Editing a nanobody against a bacterial peptidase M15A domain protein

The surface this nanobody covers is made mostly of loops, with a stretch of helix beside them, and it mixes hydrophobic side chains with polar groups. It belongs to a bacterial Peptidase M15A C-terminal domain-containing protein. All structures and binding outcomes here are computed predictions, and none comes from an experiment.

Target sequence: MITLTEYYMGRDREFPEEFEGANVEHNAKFLLHQVNGLLKSLNIDNVEVRSGWRPRVINEKVGGSSRSYHIVGRAIDIADPLGGLGIILSQNPEKLRAHQLWLEDPQKTKTWVHLDNGIRKDRESRIFLP

Starting nanobody: QVQLVESGGGLVQPGGSLRLSCAASGFTISTYIIGWFRQDPGKEREFVAALNGIIGRTAYADSVKGRFTISRDNAKNTLYLQMNNPKPEDTAVYYCARIGFNSTLSTLGNIDYWGQGTQVTVSS

Modelled complex:
């Protein structure tokens, strides 16, 4: 199970005004409810957060899009060095849909998976291209 | 019944080579993540190398990169670890393991089956 502490990565204390101004806590609680529900439905217990909430300064430093859902606490990157998580998520689009999550194409992310609860044109796969 | 049987351990001189084998039964290695761990006496098991049987991707511990190679023979349902240029610090019991879906290479909590282990000793 992923905790809010793991998701914030200490950035909530470093950038408290942006954290409150972007409603990050509300968004992150909802996102983690969806993500932890998905992981539980797949019997996945232990994961490593590669990137959680990204304040705009951090997002810029890592080369993230200025429209990234990470900025508003609606996206998460989970480490996937062997590609196993990307495979399991890609094979379970019904579970992605049931938890209202989108998966970035694992062929593009390769060593992590990106999940977000953003709004997109519907696709049966629940997989999007960046 | 899932079984993993390691073989090929023994004594090797520094700079030599040794190949470990892991014969799997009760599942097909081409549909799982499978790998090698090692353990010094009194210490926890540590990750050495793994292979995603579905997509062929490999990962290595930093301490063995460039010296060890993980590979497989799907027809024999067997995983290998080629140990080139071994060092005294590579002395350990080596275990084959079936790795669950985990995103960290150091997490032992996602190992659902272990082999019995094979001793590798690198003479000093």
């Amino acid at each position: 199970m992923i905790t809010l502490t793991e998701y914030y990565m200490g950035r909530d204390r470093e950038f408290p005004e942006e954290f409150e101004g972007a409603n990050v806590e509300h968004n992150a609680k909802f996102l983690l409810h969806q993500v932890n529900g998905l992981l539980k439905s797949l019997n996945i217990d232990n994961v490593e957060v590669r990137s959680g909430w990204r304040p705009r300064v951090i997002n810029e430093k890592v080369g993230g899009s200025s429209r990234s859902y990470h900025i508003v606490g609606r996206a998460i990157d989970i480490a996937d060095p062997l590609g196993g998580l990307g495979i399991i998520l890609s094979q379970n689009p019904e579970k992605l849909r049931a938890h209202q999550l989108w998966l970035e194409d694992p062929q593009k992310t390769k060593t992590w998976v990106h999940l977000d609860n953003g709004i997109r044109k519907d696709r049966e796969s629940r997989i999007f291209l960046p | 019944q899932v079984q993993l049987v390691e073989s090929g351990g023994g004594l090797v001189q520094p700079g030599g080579s040794l190949r470990l084998s892991c014969a799997a039964s009760g599942f097909t290695i081409s549909t799982y993540i499978i790998g090698w761990f090692r353990q010094d006496p009194g210490k926890e098991r540590e990750f050495v190398a793994a292979l995603n049987g579905i997509i062929g991707r490999t990962a290595y511990a930093d301490s063995v990169k460039g010296r060890f190679t993980i590979s497989r023979d799907n027809a024999k349902n067997t995983l290998y670890l080629q140990m080139n240029n071994p060092k005294p610090e590579d002395t350990a019991v080596y275990y084959c393991a079936r790795i669950g879906f985990n995103s960290t290479l150091s997490t032992l909590g996602n190992i659902d089956y272990w082999g019995q282990g094979t001793q590798v000793t690198v003479s000093s």

Numbering runs sequentially along each chain and follows no antibody scheme. At the start, the binder's I33 (CDR1), A50, R57 and A59 (CDR2) and L105 (CDR3) gather around target L82, while binder N52 hydrogen-bonds to that leucine's backbone. Binder I54, I55 and F101 lie against the helix. Every edit is made in the binder, and each design is compared with the parent sequence, meaning the best design so far.

1. What happens when N52F and G109M are made together? Predicted binding is far weaker, and both edits are dropped. In the parent sequence, N52 bonds to the backbone of target L82 and G109 in CDR3 grazes target N46, but the variant cannot be placed reliably on the target. Phenylalanine is bulky and cannot make that hydrogen bond, which is a plausible cause, although the methionine may contribute.

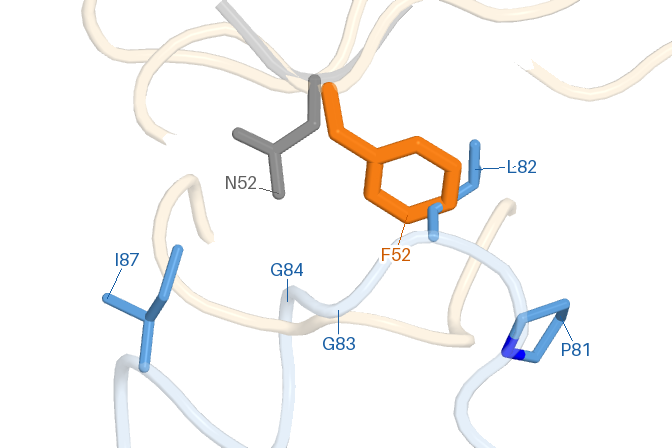
N52F is overlaid on the parent's pose near target L82, G83 and I87, with the old side chain gray, the new one orange and target residues blue. The close-ups each come from a single predicted structure, whose polar contacts are dashed; only those that persist from model to model count as bonds in the text.

2. How does the pair I55M and N102K fare? The design is predicted to bind much worse and is set aside. Beforehand, I55 rests on target I87 and N102 in CDR3 brushes target N46. Afterwards no dependable binding position emerges. A flexible methionine may fit the helix less well, or the lysine's charge may be unwelcome, and the two effects cannot be separated.

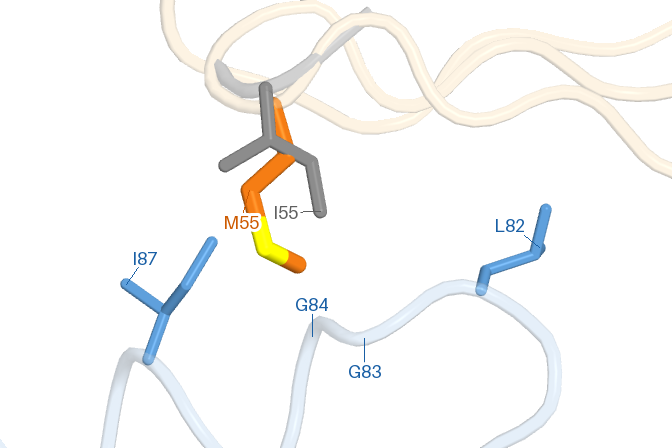
I55M is overlaid on the parent's pose beside target L82, G83, G84 and I87.

3. What do the CDR3 edits N102Y, T104S and D112E do? Predicted affinity increases, and all three enter the parent sequence. Where N102 only skimmed target N46, Y102 lies against target I44 and L85. S104 touches target E48 more lightly than the threonine did, position 112 has no lasting contact either way, and binder R57 gains packing against target K110. An aromatic ring covering hydrophobic side chains is the likeliest explanation, though the tyrosine is not tested alone.

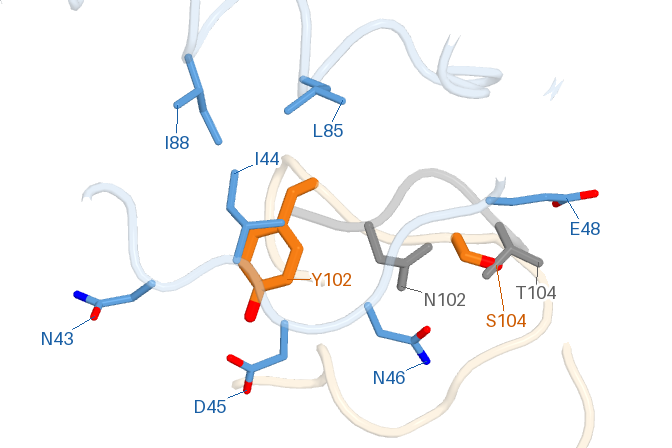
N102Y and T104S are shown with target I44, N46, E48 and L85.

4. Does shortening a side chain with I55V matter? Predicted binding is weaker, so isoleucine stays. In this parent sequence I55 lightly touches target L82, G83 and I87, and valine keeps only the touches on L82 and I87. The missing carbon may leave this part of CDR2 fitting more loosely.

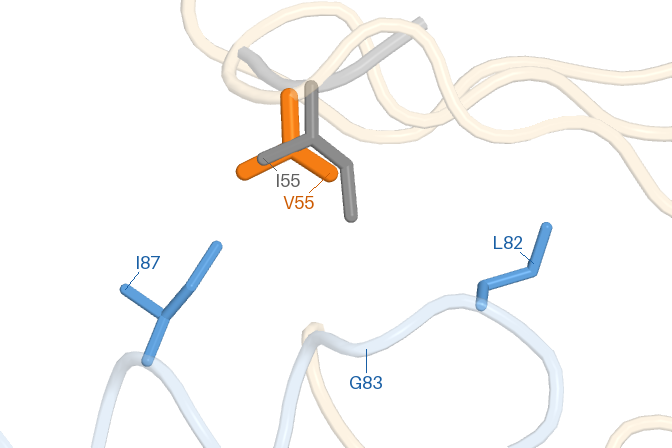
I55V is shown beside target L82, G83 and I87.

5. What about lengthening one with A50M? Predicted affinity decreases sharply, and alanine is retained. A50 sits directly against target L82, whereas the methionine variant has no trustworthy placement. The small methyl group probably leaves room for the target's leucine that a longer side chain would take up.

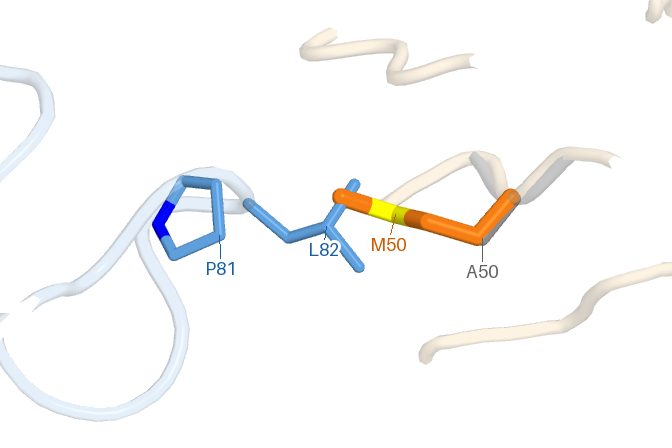
A50M is overlaid on the parent's pose next to target P81 and L82.

6. How does I99L in CDR3 compare? Predicted binding is essentially unchanged, and the parent sequence keeps I99. Neither residue makes a persistent contact with the target, so exchanging these similar hydrophobic side chains probably disturbs little.

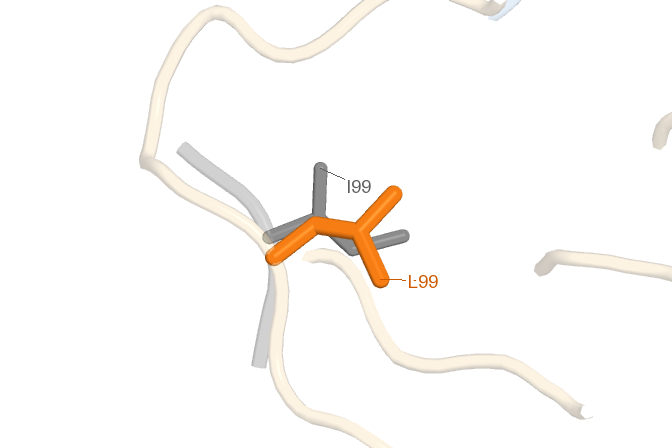
I99L is shown with no target residue near enough to draw.

7. What follows from N52I with N110K? The design is predicted to bind far worse, and neither edit is kept. N110 in CDR3 has no stable target contact to lose, but N52 has its hydrogen bond to the backbone of target L82, which isoleucine cannot supply. The variant yields no reliable complex. Suspicion again falls on position 52, without clearing the lysine.

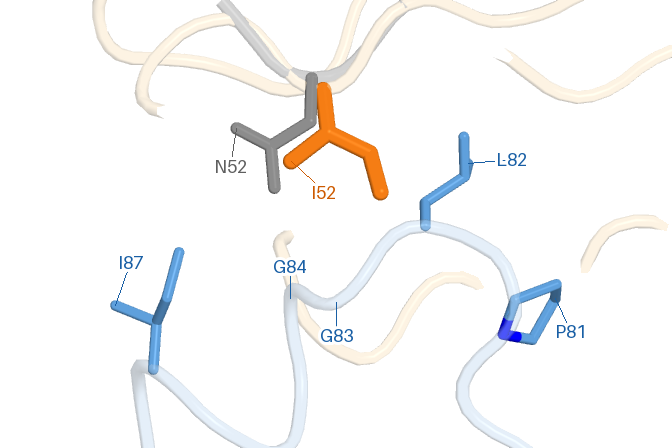
N52I is overlaid on the parent's pose near target L82, G83 and I87.

8. What comes of replacing an aromatic ring with F101V? Predicted affinity stays about level, and F101 remains. The phenylalanine covers target G84 and I88, and its backbone hydrogen-bonds to that of target L85. Valine keeps I88 and picks up target I44, while the G84 contact, that bond and the packing of binder R57 on target K110 disappear. The new hydrophobic contact may offset those losses.

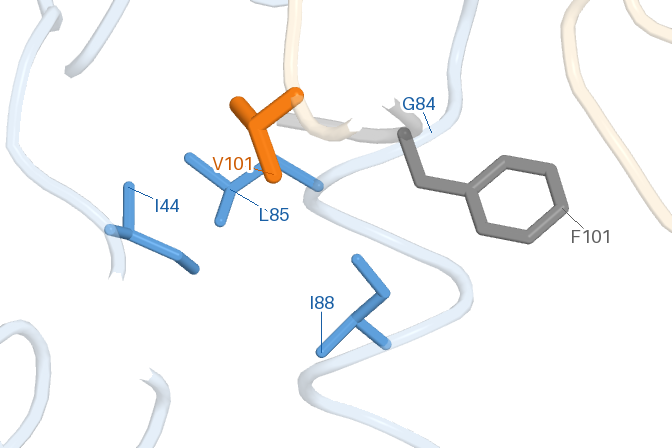
F101V is shown among target I44, G84, L85 and I88.

9. How do A50Y, A59S and Y102N work together? Predicted binding is much weaker, and the parent sequence stands. A50 and A59 had flanked target L82, and Y102 had covered target I44 and L85, but the variant's position is now uncertain. Crowding by tyrosine at 50 would agree with the A50M result. The more polar serine and the loss of the ring at 102 could add to the cost.

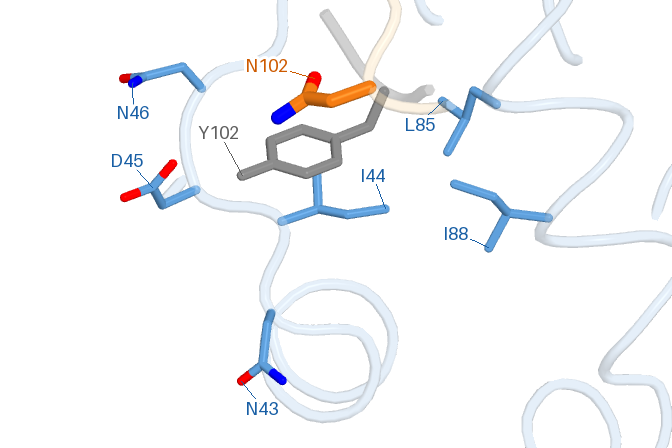
Y102N is shown with target I44, N46, L85 and I88.

10. What is the effect of R57G? Predicted affinity decreases steeply, so arginine stays. R57 lies along target L82 and K110 and hydrogen-bonds to the backbone of K110, and with glycine no convincing bound arrangement remains. Arginine's long aliphatic stem and polar tip seem well suited to spanning these two target loops. Glycine may also make CDR2 floppier.

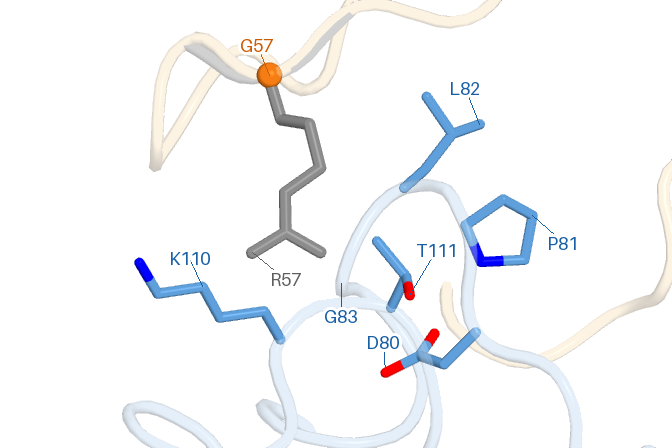
R57G is overlaid on the parent's pose near target D80, L82, K110 and T111.

11. Where do G100A and N110D, both in CDR3, lead? The design is predicted to bind far better and becomes the parent sequence. Position 100 has no lasting target contact before or after, while D110 just reaches target N46, which the asparagine did not. Binder F101 gains contact with target I87 but loses its backbone bond to target L85, and binder I54 slips off I87. These small shifts do not explain so large a gain. Alanine might stiffen the loop, or aspartate might suit its polar surroundings, but neither edit is isolated.

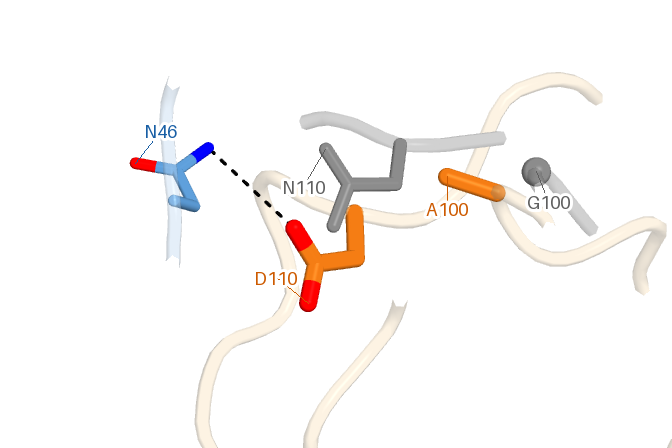
N110D and G100A are shown with target N46.

12. What does L105G change? Predicted binding is far weaker, and leucine is kept. L105 presses against target P81 and L82, whereas glycine only grazes L82. Binder F101 also loses target I87 and binder Y102 loses target L85, although binder I54 regains I87. The leucine appears both to cover hydrophobic surface and to help hold the rest of CDR3 in place.

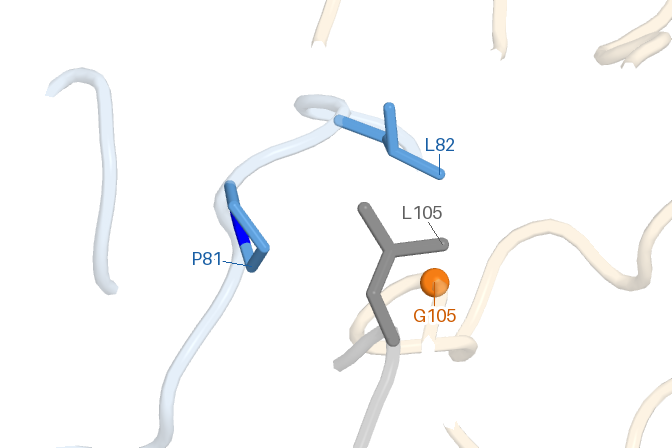
L105G is shown beside target P81 and L82.

13. How does N52L fare alongside S104I? Predicted affinity decreases greatly, and both edits are discarded. In the parent sequence, N52 bonds to the backbone of target L82, and S104 sits lightly against target V47, E48, A79 and P81. The variant cannot be positioned with any certainty. Leucine is close to asparagine in size, which hints that polarity matters at 52, but isoleucine could also crowd position 104.

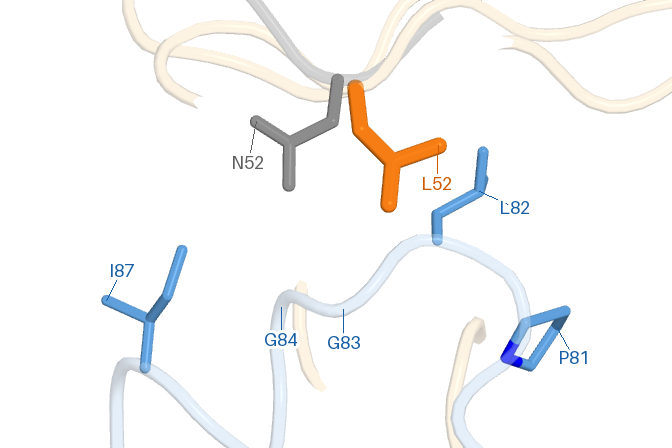
N52L is overlaid on the parent's pose near target P81, L82, G83 and I87.

14. What happens with I33V, N52Q and S106K? The design is predicted to bind much worse and is not carried forward. Before the edits, I33 and N52 both engage target L82, and S106 in CDR3 skims target E48. After them there is no dependable complex to inspect. Glutamine keeps the amide but may be too long to aim it at the target backbone, though either of the other edits could share the blame.

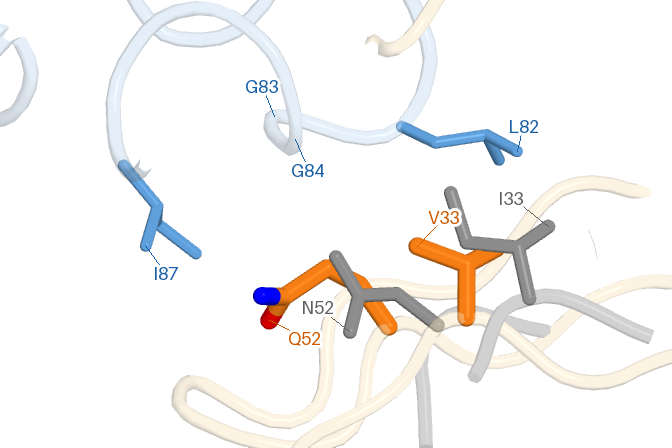
N52Q and I33V are shown with target L82, G83, G84 and I87.

15. What does introducing a charge with I54R do? Predicted binding is stronger, and the edit is adopted. I54 has no consistent target contact in the parent sequence, while R54 rests on target I87, and binder S106 now settles against target E48. Arginine's long stem probably reaches the helix more easily while leaving its charged tip in water.

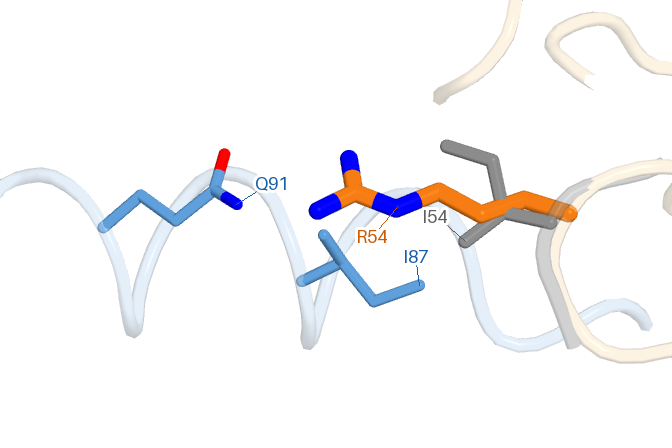
I54R is shown beside target I87 and Q91.

The best design overall is design 15, which carries I54R, G100A, N102Y, T104S, N110D and D112E. It is predicted to bind far better than the starting nanobody, and its interface is modelled with confidence.

Final sequence: QVQLVESGGGLVQPGGSLRLSCAASGFTISTYIIGWFRQDPGKEREFVAALNGRIGRTAYADSVKGRFTISRDNAKNTLYLQMNNPKPEDTAVYYCARIAFYSSLSTLGDIEYWGQGTQVTVSS

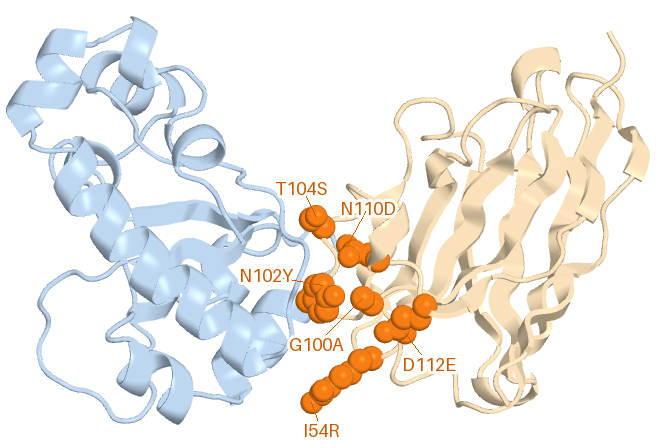
The whole final complex is shown with the target pale blue, the binder pale orange and the side chains that differ from the start as orange spheres.

The predictions favor a binder that closely surrounds target L82. That means a small alanine at 50, a hydrophobic leucine at 105, and an arginine at 57 that also reaches the backbone of target K110, with binder I33 and A59 completing the enclosure. They also favor asparagine at 52 for its hydrogen bond to the target backbone. Every design that replaces it is predicted to bind far worse, although each carries other edits too.

Along the target's helix and the nearby I44, the predictions favor side chains with reach and nonpolar surface: arginine at binder position 54, isoleucine over valine at 55, either phenylalanine or valine at 101, and probably tyrosine at 102. Binder A100 and D110 are favored as a pair, with D110 hydrogen-bonding to target N46 in the final complex. The changes to avoid are added bulk at 50, replacing N52, shortening I55, and cutting R57 or L105 back to glycine.